Researcher: A tryptophan stands out in one helix of this site, on a helix-turn-helix transcriptional regulator from Cyanophyceae. The binder is a nanobody, numbered sequentially along its chain.

Target: MVGITRRPLNDKEKRLSRLCQNLRGEHSQVWLAGKVGVHPSTVSFWESGMSSPKQENLEKLARFMGCDLEVLEKHLEFGTDLPKLSALELPIEQLLEVVRSRSTSERVLVAQAALEGIEV

Starting nanobody: QVQLQESGGGLVQPGGSLRLSCAASGSNVFPIQMGWYRQPPGKQREWVATIYANGDLYYADSVKGRFAISRDNAKNTVYLQMNDLKPEDTAVYYCNARTAEDSSWGQGTQVTVSS

Predicted complex (target, then binder):
Amino acid sequence: MVGITRRPLNDKEKRLSRLCQNLRGEHSQVWLAGKVGVHPSTVSFWESGMSSPKQENLEKLARFMGCDLEVLEKHLEFGTDLPKLSALELPIEQLLEVVRSRSTSERVLVAQAALEGIEV
Amino acid sequence: QVQLQESGGGLVQPGGSLRLSCAASGSNVFPIQMGWYRQPPGKQREWVATIYANGDLYYADSVKGRFAISRDNAKNTVYLQMNDLKPEDTAVYYCNARTAEDSSWGQGTQVTVSS
């Protein structure tokens, strides 16, 4: 590590770092930054925990990955698996785990959306 | 984690074609990218081609125009169509899948291009 000693990465920072490394594979950080459409140094900062991605940049990352922004945010915050692009194919057990890991207010929103349009 | 099984290798004459397959199984975990690597005799493993979940495709310069990577999401399978094969394409070909947190490798399939 070049420069000043830094604190250990927290779980969100670790997940972002691993995600970027696995996403770029053998390609450089600058290469990935170019594909995502962010500044050349941004991937390096994400991988080292020097900066947290702003929503604009998370949207660009999600677009490159081919997943919804909400799915990416949940992965980074809670460690939930990235499902296949079709949410209809997500196993119910995995969906329930995602919901259980959210805050109470978020769980209420999910429940409201799930009941929308259901006739009893 | 994701388990990978390659198939389709074999012996072929120069100028010939082969199609490699890599079937992914095991976890619900979504590969954010999948690719092919090869290890020529006596050399280190080298990258060949990658397909991303968004559909983007990338190739090493040595195979551009001759190899094509593709994916069948319904079968969880990635393919490498290899055309105009040359003796220097002789290698063990490995499938690789990367998730958000992990990387997995297949056992490899031998491709031999010899007259």
């Amino acid at each position: 590590m070049v420069g000043i000693t830094r604190r250990p990465l927290n779980d969100k920072e670790k997940r972002l770092s691993r995600l970027c490394q696995n996403l770029r594979g053998e390609h450089s950080q600058v290469w990935l930054a170019g594909k995502v459409g962010v500044h050349p140094s941004t991937v390096s900062f994400w991988e080292s925990g020097m900066s947290s991605p702003k929503q604009e940049n998370l949207e660009k990352l999600a677009r490159f990955m081919g997943c919804d922004l909400e799915v990416l945010e949940k992965h980074l915050e809670f460690g939930t698996d990235l499902p296949k692009l079709s949410a209809l194919e997500l196993p119910i057990e995995q969906l329930l785990e995602v919901v259980r890991s959210r805050s109470t207010s978020e769980r209420v929103l999910v429940a409201q959306a799930a009941l929308e349009g259901i006739e009893v | 984690q994701v388990q990978l099984q390659e198939s389709g290798g074999g012996l072929v004459q120069p100028g010939g074609s082969l199609r490699l397959s890599c079937a992914a199984s095991g976890s619900n975990v979504f590969p954010i990218q999948m690719g092919w690597y090869r290890q020529p005799p006596g050399k280190q493993r080298e990258w060949v081609a990658t397909i991303y979940a968004n559909g983007d495709l990338y190739y090493a310069d040595s195979v551009k125009g001759r190899f094509a990577i593709s994916r069948d999401n319904a079968k969880n399978t990635v393919y490498l169509q290899m055309n105009d094969l040359k003796p220097e394409d002789t290698a063990v070909y490995y499938c690789n899948a990367r998730t958000a947190e992990d990387s997995s490798w297949g056992q490899g399939t031998q491709v031999t291009v010899s007259s």

How do they meet?

Modeller: That tryptophan, the target's W31, touches Y52 and Y58 of the binder's CDR2. CDR1 runs along target residues D81 to K84, and CDR3 lies by target L19, N22 and H75. All structures and binding effects here are computed estimates, with no experimental test. Each step is compared with the baseline, the best design so far.

Researcher: What does A53V+D56F do in CDR2?

Modeller: It is predicted to be neutral, so the baseline stays. The old residues only graze target M65 and F64. V53 now reaches target L85, and F56 lies against target F64, Q94, E97 and V98. Binder R98 gains a hydrogen bond to target N22, while binder N54 leaves F64. The added contact brings no clear advantage.

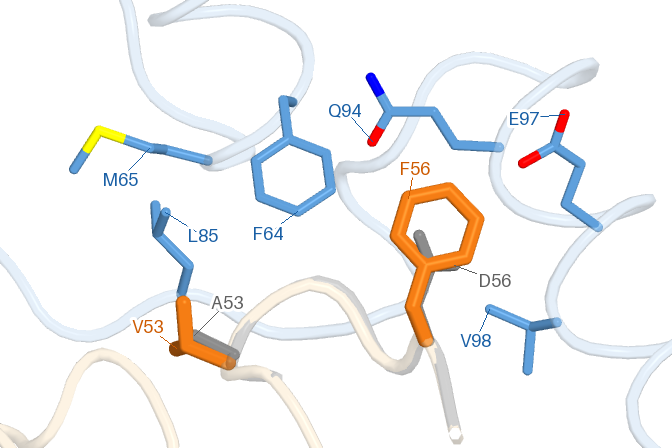
A53V+D56F near target F64, L85 and E97, with the old binder laid onto the new pose, old side chains gray, new ones orange and target residues blue. The close-ups each come from a single predicted structure, whose polar contacts are dashed; the discussion ignores those that don't recur across predictions.

Researcher: And Y52R+D102S?

Modeller: The pair is predicted to diminish binding and is dropped. Y52 hydrogen-bonds to the backbone of target L23 and nestles among L23, W31 and F64, whereas D102 in CDR3 hardly meets target N22. The variant has no reliable pose. Putting a charge in that hydrophobic patch is the likelier cause, though the mutations come together.

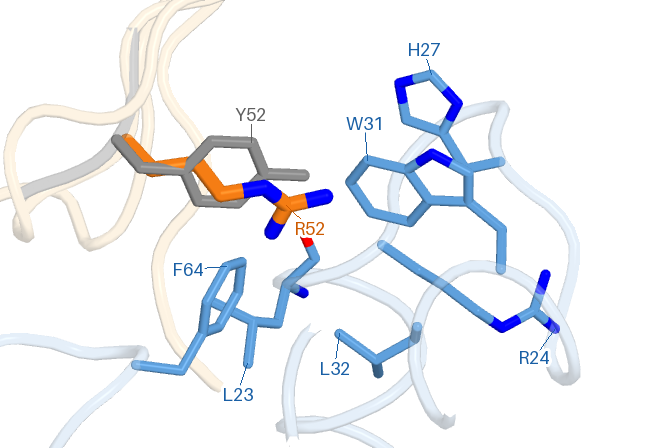
Y52R laid onto the earlier pose, near target L23, W31 and F64.

Researcher: What about Y52F alone?

Modeller: It is expected to be a weaker binder, again without a dependable placement. Phenylalanine keeps the ring but lacks the hydroxyl that bonds to the target's L23 backbone. That suggests the position needs the hydrogen bond as well as the ring.

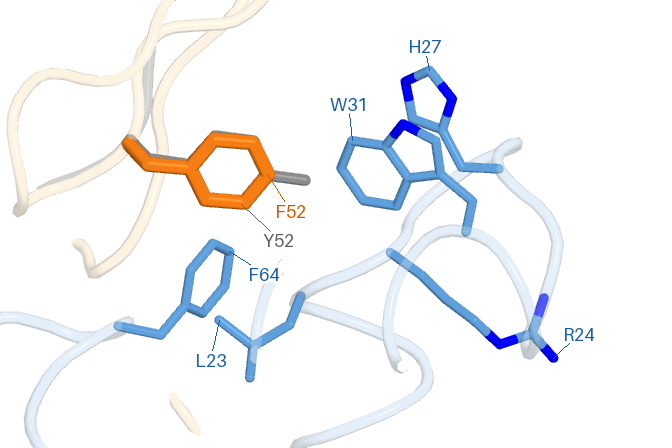
Y52F beside target L23, W31 and F64.

Researcher: How does Q33E+A53G fare?

Modeller: This step is predicted to be harmful. Q33 in CDR1 skims target N22 through G25, and A53 brushes target M65; after the change, the complex cannot be placed with confidence. An acid near backbone carbonyls or a floppier CDR2 could be responsible, but such light contacts don't settle it.

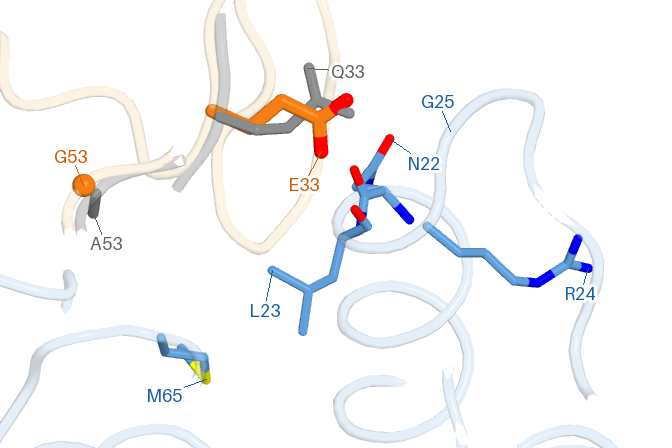
Q33E+A53G laid onto the earlier pose, near target N22 to G25 and M65.

Researcher: What happens with F30M+D102R?

Modeller: It is predicted to boost binding and becomes the baseline. In CDR1, F30 rests on target L82, P83 and K84. M30 rests only on K84 but preserves the backbone hydrogen bond to L82. R102, like the aspartate, scarcely reaches target N22, while binder R98 gains a salt bridge to target E26. That bridge may help, but neither mutation can be credited alone.

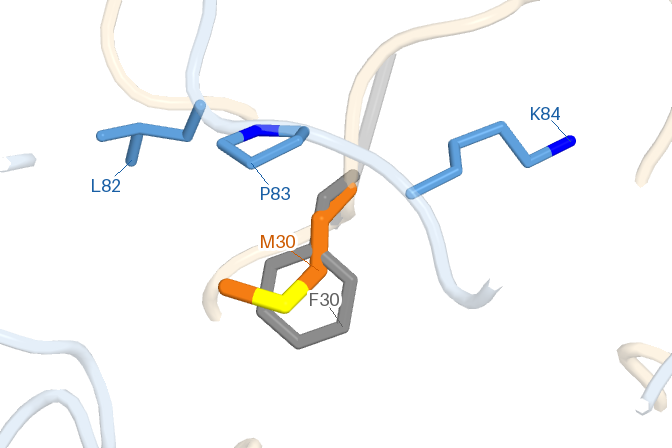
F30M by target L82, P83 and K84, with the old binder laid onto the new pose.

Researcher: From there, M30L+D56E?

Modeller: These are predicted to be beneficial, and both carry forward. L30 keeps the backbone bond and shifts its side-chain contact from target K84 to L82, a natural hydrophobic partner. D56 only brushes target F64, but E56, one carbon longer, forms a salt bridge with target K35. Binder Y58 also picks up target H27. Either mutation could contribute.

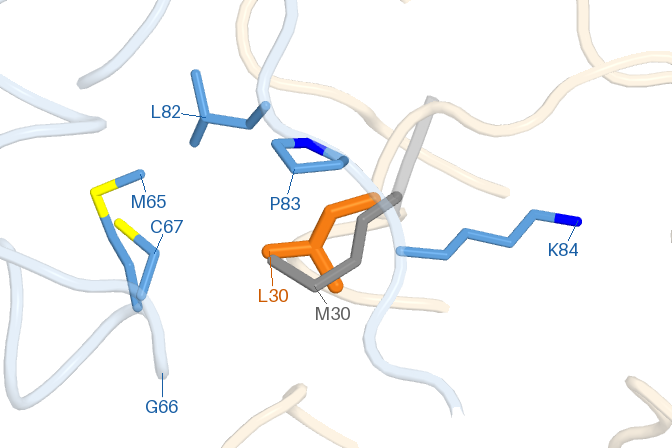
M30L among target C67, L82 and K84.

Researcher: What of R98Y+R102H in CDR3?

Modeller: That is expected to be a much weaker binder. Y98 still lies along target N22 and G25 but cannot make arginine's salt bridge to E26. H102 stays at the fringe of N22. Framework Y37 and W47 lose their hydrogen bond and packing with E26, respectively, with W47 moving to target H27, and the binder's E56 bridge to K35 breaks. I suspect the loss of R98, although the pair doesn't isolate it.

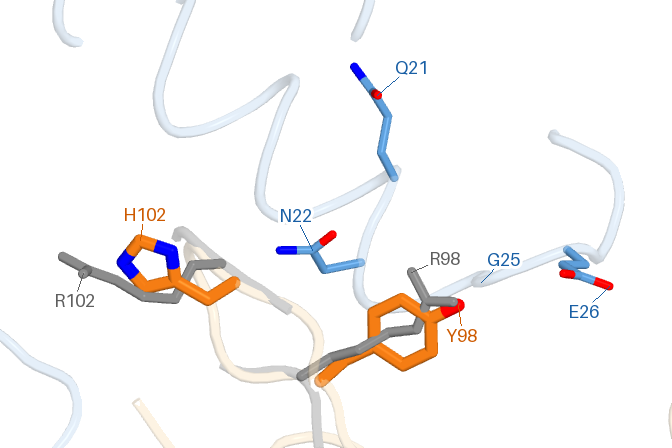
R98Y+R102H near target N22, G25 and E26.

Researcher: And L30Y?

Modeller: It is predicted to be deleterious. Y30 leans on target K84, giving up leucine's packing and backbone bond with L82. Binder S27 and N28 lose their backbone bonds to K84, and the E56 bridge goes too. Phenylalanine keeps the L82 bond in the starting design, so a ring alone is not the explanation; tyrosine's extra length and polarity may displace the loop.

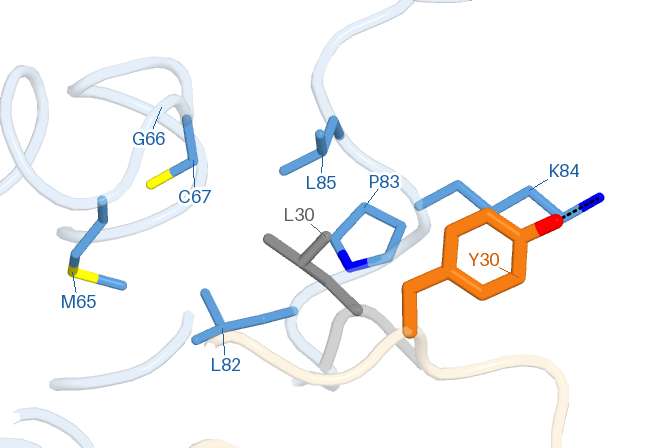
L30Y next to target L82, P83 and K84.

Researcher: What does E101D do in CDR3?

Modeller: It is predicted to be helpful and joins the baseline. E101 has a salt bridge to target R18 and both hydrogen-bonds to and touches H75. D101 gives these up and sits near the like charge of target D81. Binder N76 gains a hydrogen bond to target K84, but binder Y58 and T99 lose contacts with K35 and N22. The contacts don't explain this gain.

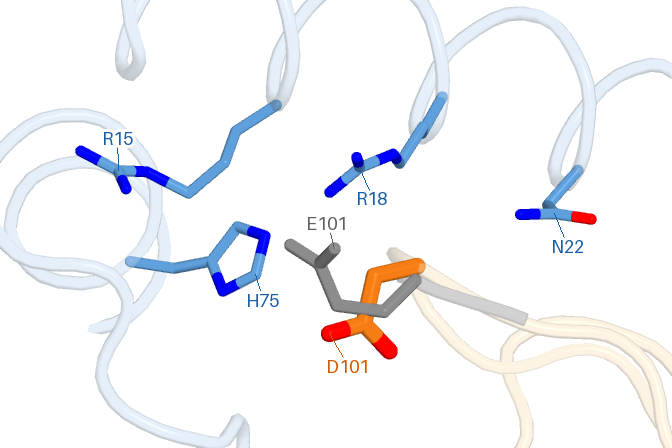
E101D near target R18, N22 and H75.

Researcher: How about P31I in CDR1?

Modeller: The variant is expected to be a stronger binder, making it the new baseline. P31 touches target K84, whereas I31 has no consistent partner. Binder N76 loses its bond to K84, and D101 no longer sits close to target D81. Removing proline may let the loop settle or ease that repulsion, so any benefit looks indirect.

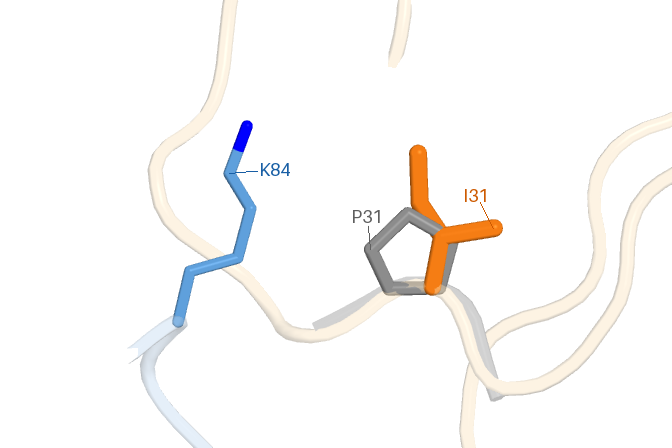
P31I near target K84.

Researcher: What follows from I32L+D101L?

Modeller: Together they are predicted to diminish binding. L32 in CDR1 meets the same target residues as isoleucine: N22, L23 and M65. L101 settles against target H75, which D101 only grazes. Binder N76 regains K84, but binder A100 loses its backbone hydrogen bond to target L19. That loss may be the cost, and either mutation might cause it.

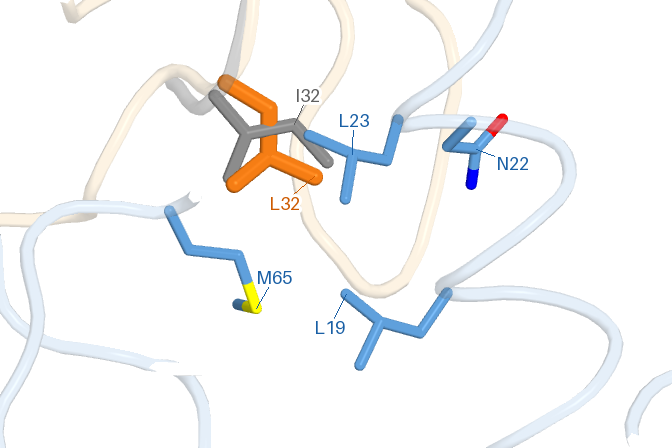
I32L among target L19, N22, L23 and M65.

Researcher: And R98E?

Modeller: It is predicted to be harmful. E98 still touches target N22 but loses G25 and the E26 salt bridge. Binder A100 loses its hydrogen bond to N22, though binder Q33 gains one to that residue's backbone. Both tyrosine and glutamate forfeit the bridge, which suggests that E26 calls for a positive partner here.

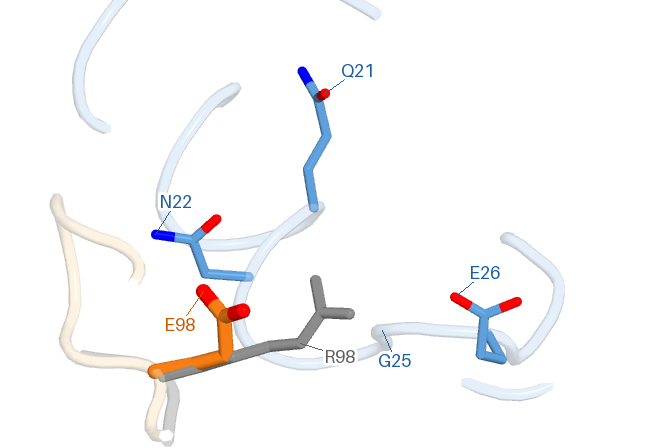
R98E beside target N22, G25 and E26.

Researcher: What about going back with D101E?

Modeller: The reversal is predicted to be harmless, but no advance, so D101 stays. Glutamate turns faint contacts into a salt bridge with target R18 and a hydrogen bond with H75. Binder N76 bonds to target K84, while binder V29 leaves D81. Aspartate's earlier advantage is not apparent with I31 present, so the choice of acid seems to depend on context.

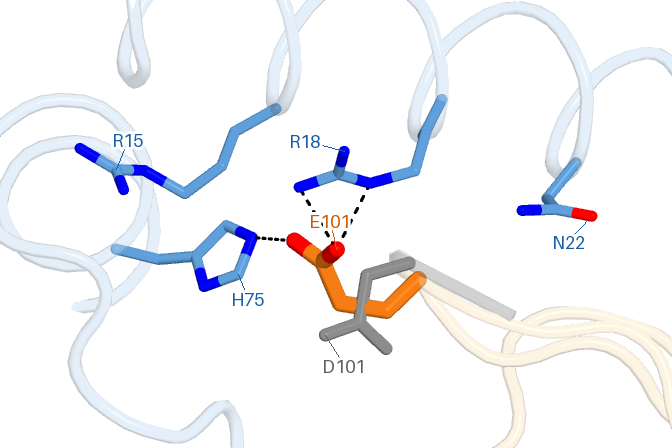
D101E by target R18 and H75.

Researcher: How does N28D fare in CDR1?

Modeller: It is predicted to be neutral and is not kept. Both residues make the same backbone-to-backbone hydrogen bond with target K84. That bond doesn't use the side chain, which may be why the added charge matters little.

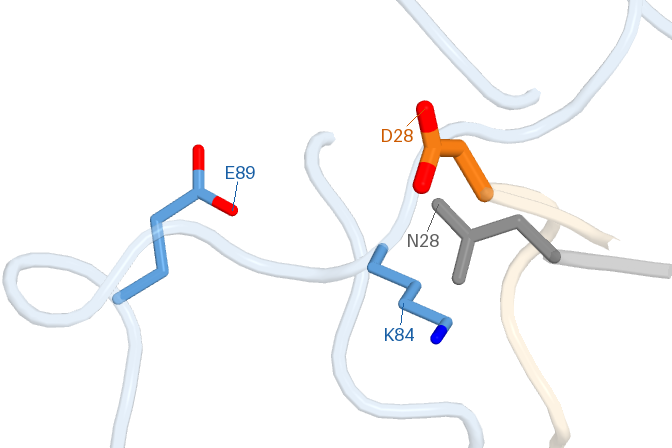
N28D near target K84 and E89.

Researcher: And I32D?

Modeller: This mutation is predicted to diminish binding sharply. I32 tucks against target N22, L23 and M65, while the aspartate variant finds no trustworthy pose. A carboxylate against leucine and methionine would shed water with no opposite charge to compensate, a plausible reason for the drop.

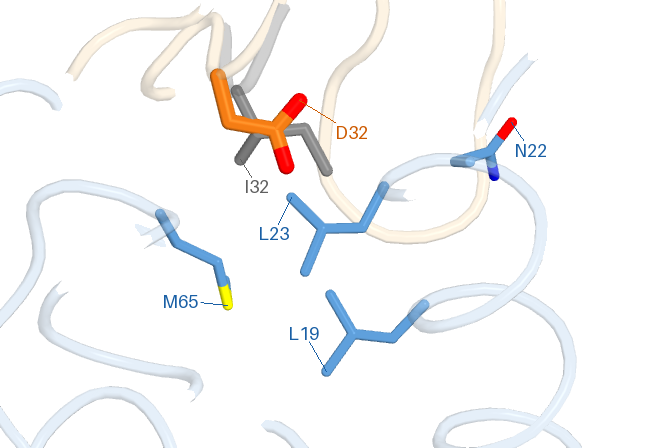
I32D laid onto the earlier pose, near target N22, L23 and M65.

Researcher: What does E56F do?

Modeller: It is predicted to be strongly deleterious. F56 trades the salt bridge to target K35 for contact with F64 and E97. Binder N54 and Y58 gain contacts with F64 and K35, but I32 leaves target M65, and Y52 loses target H27 and its bond to the R24 backbone. Phenylalanine's earlier neutral showing, alongside A53V, comes against an aspartate with no bridge to lose. Here, losing the bridge and disturbing Y52 probably outweigh the new packing.

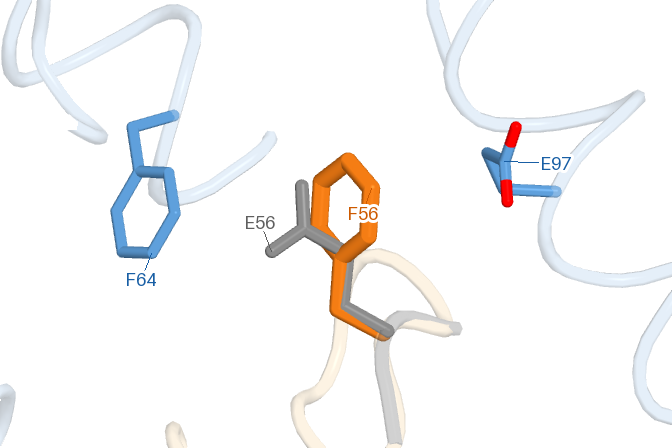
E56F by target F64 and E97, with the old binder laid onto the new pose.

Researcher: Which design comes out best?

Modeller: The one carrying F30L+P31I+D56E+E101D+D102R. It has a confidently modelled interface and is expected to be a far stronger binder than the start.

Final nanobody: QVQLQESGGGLVQPGGSLRLSCAASGSNVLIIQMGWYRQPPGKQREWVATIYANGELYYADSVKGRFAISRDNAKNTVYLQMNDLKPEDTAVYYCNARTADRSSWGQGTQVTVSS

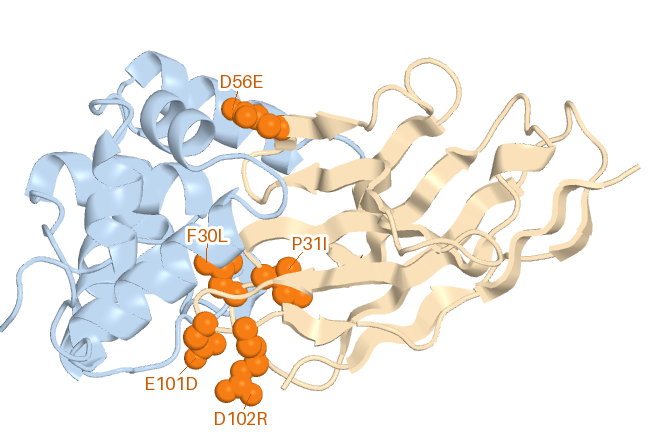
The whole final complex, with the target pale blue, the binder pale orange and side chains that differ from the start as orange spheres.

Researcher: So what does this target want from a binder?

Modeller: The predictions favor a hydrophobic center flanked by salt bridges. Binder position 52 suits tyrosine, with its ring against target L23, H27, W31 and F64 and its hydroxyl bonded to the target backbone. Position 32 suits isoleucine against L23 and M65. Arginine at 98 pairs with target E26, supported by framework Y37 and W47, while glutamate at 56 pairs with target K35.

They also favor preserving the backbone bonds from binder N28 to target K84, L30 to L82, and A100 to L19 and N22. Leucine fits position 30, against target C67 and L82, and isoleucine is preferred to proline at 31. Either acid serves at 101 in the final design.

The changes to avoid are a charge at 32, losing the hydroxyl at 52, tyrosine at 30, and giving up either salt bridge for a ring or, at 98, for an acid.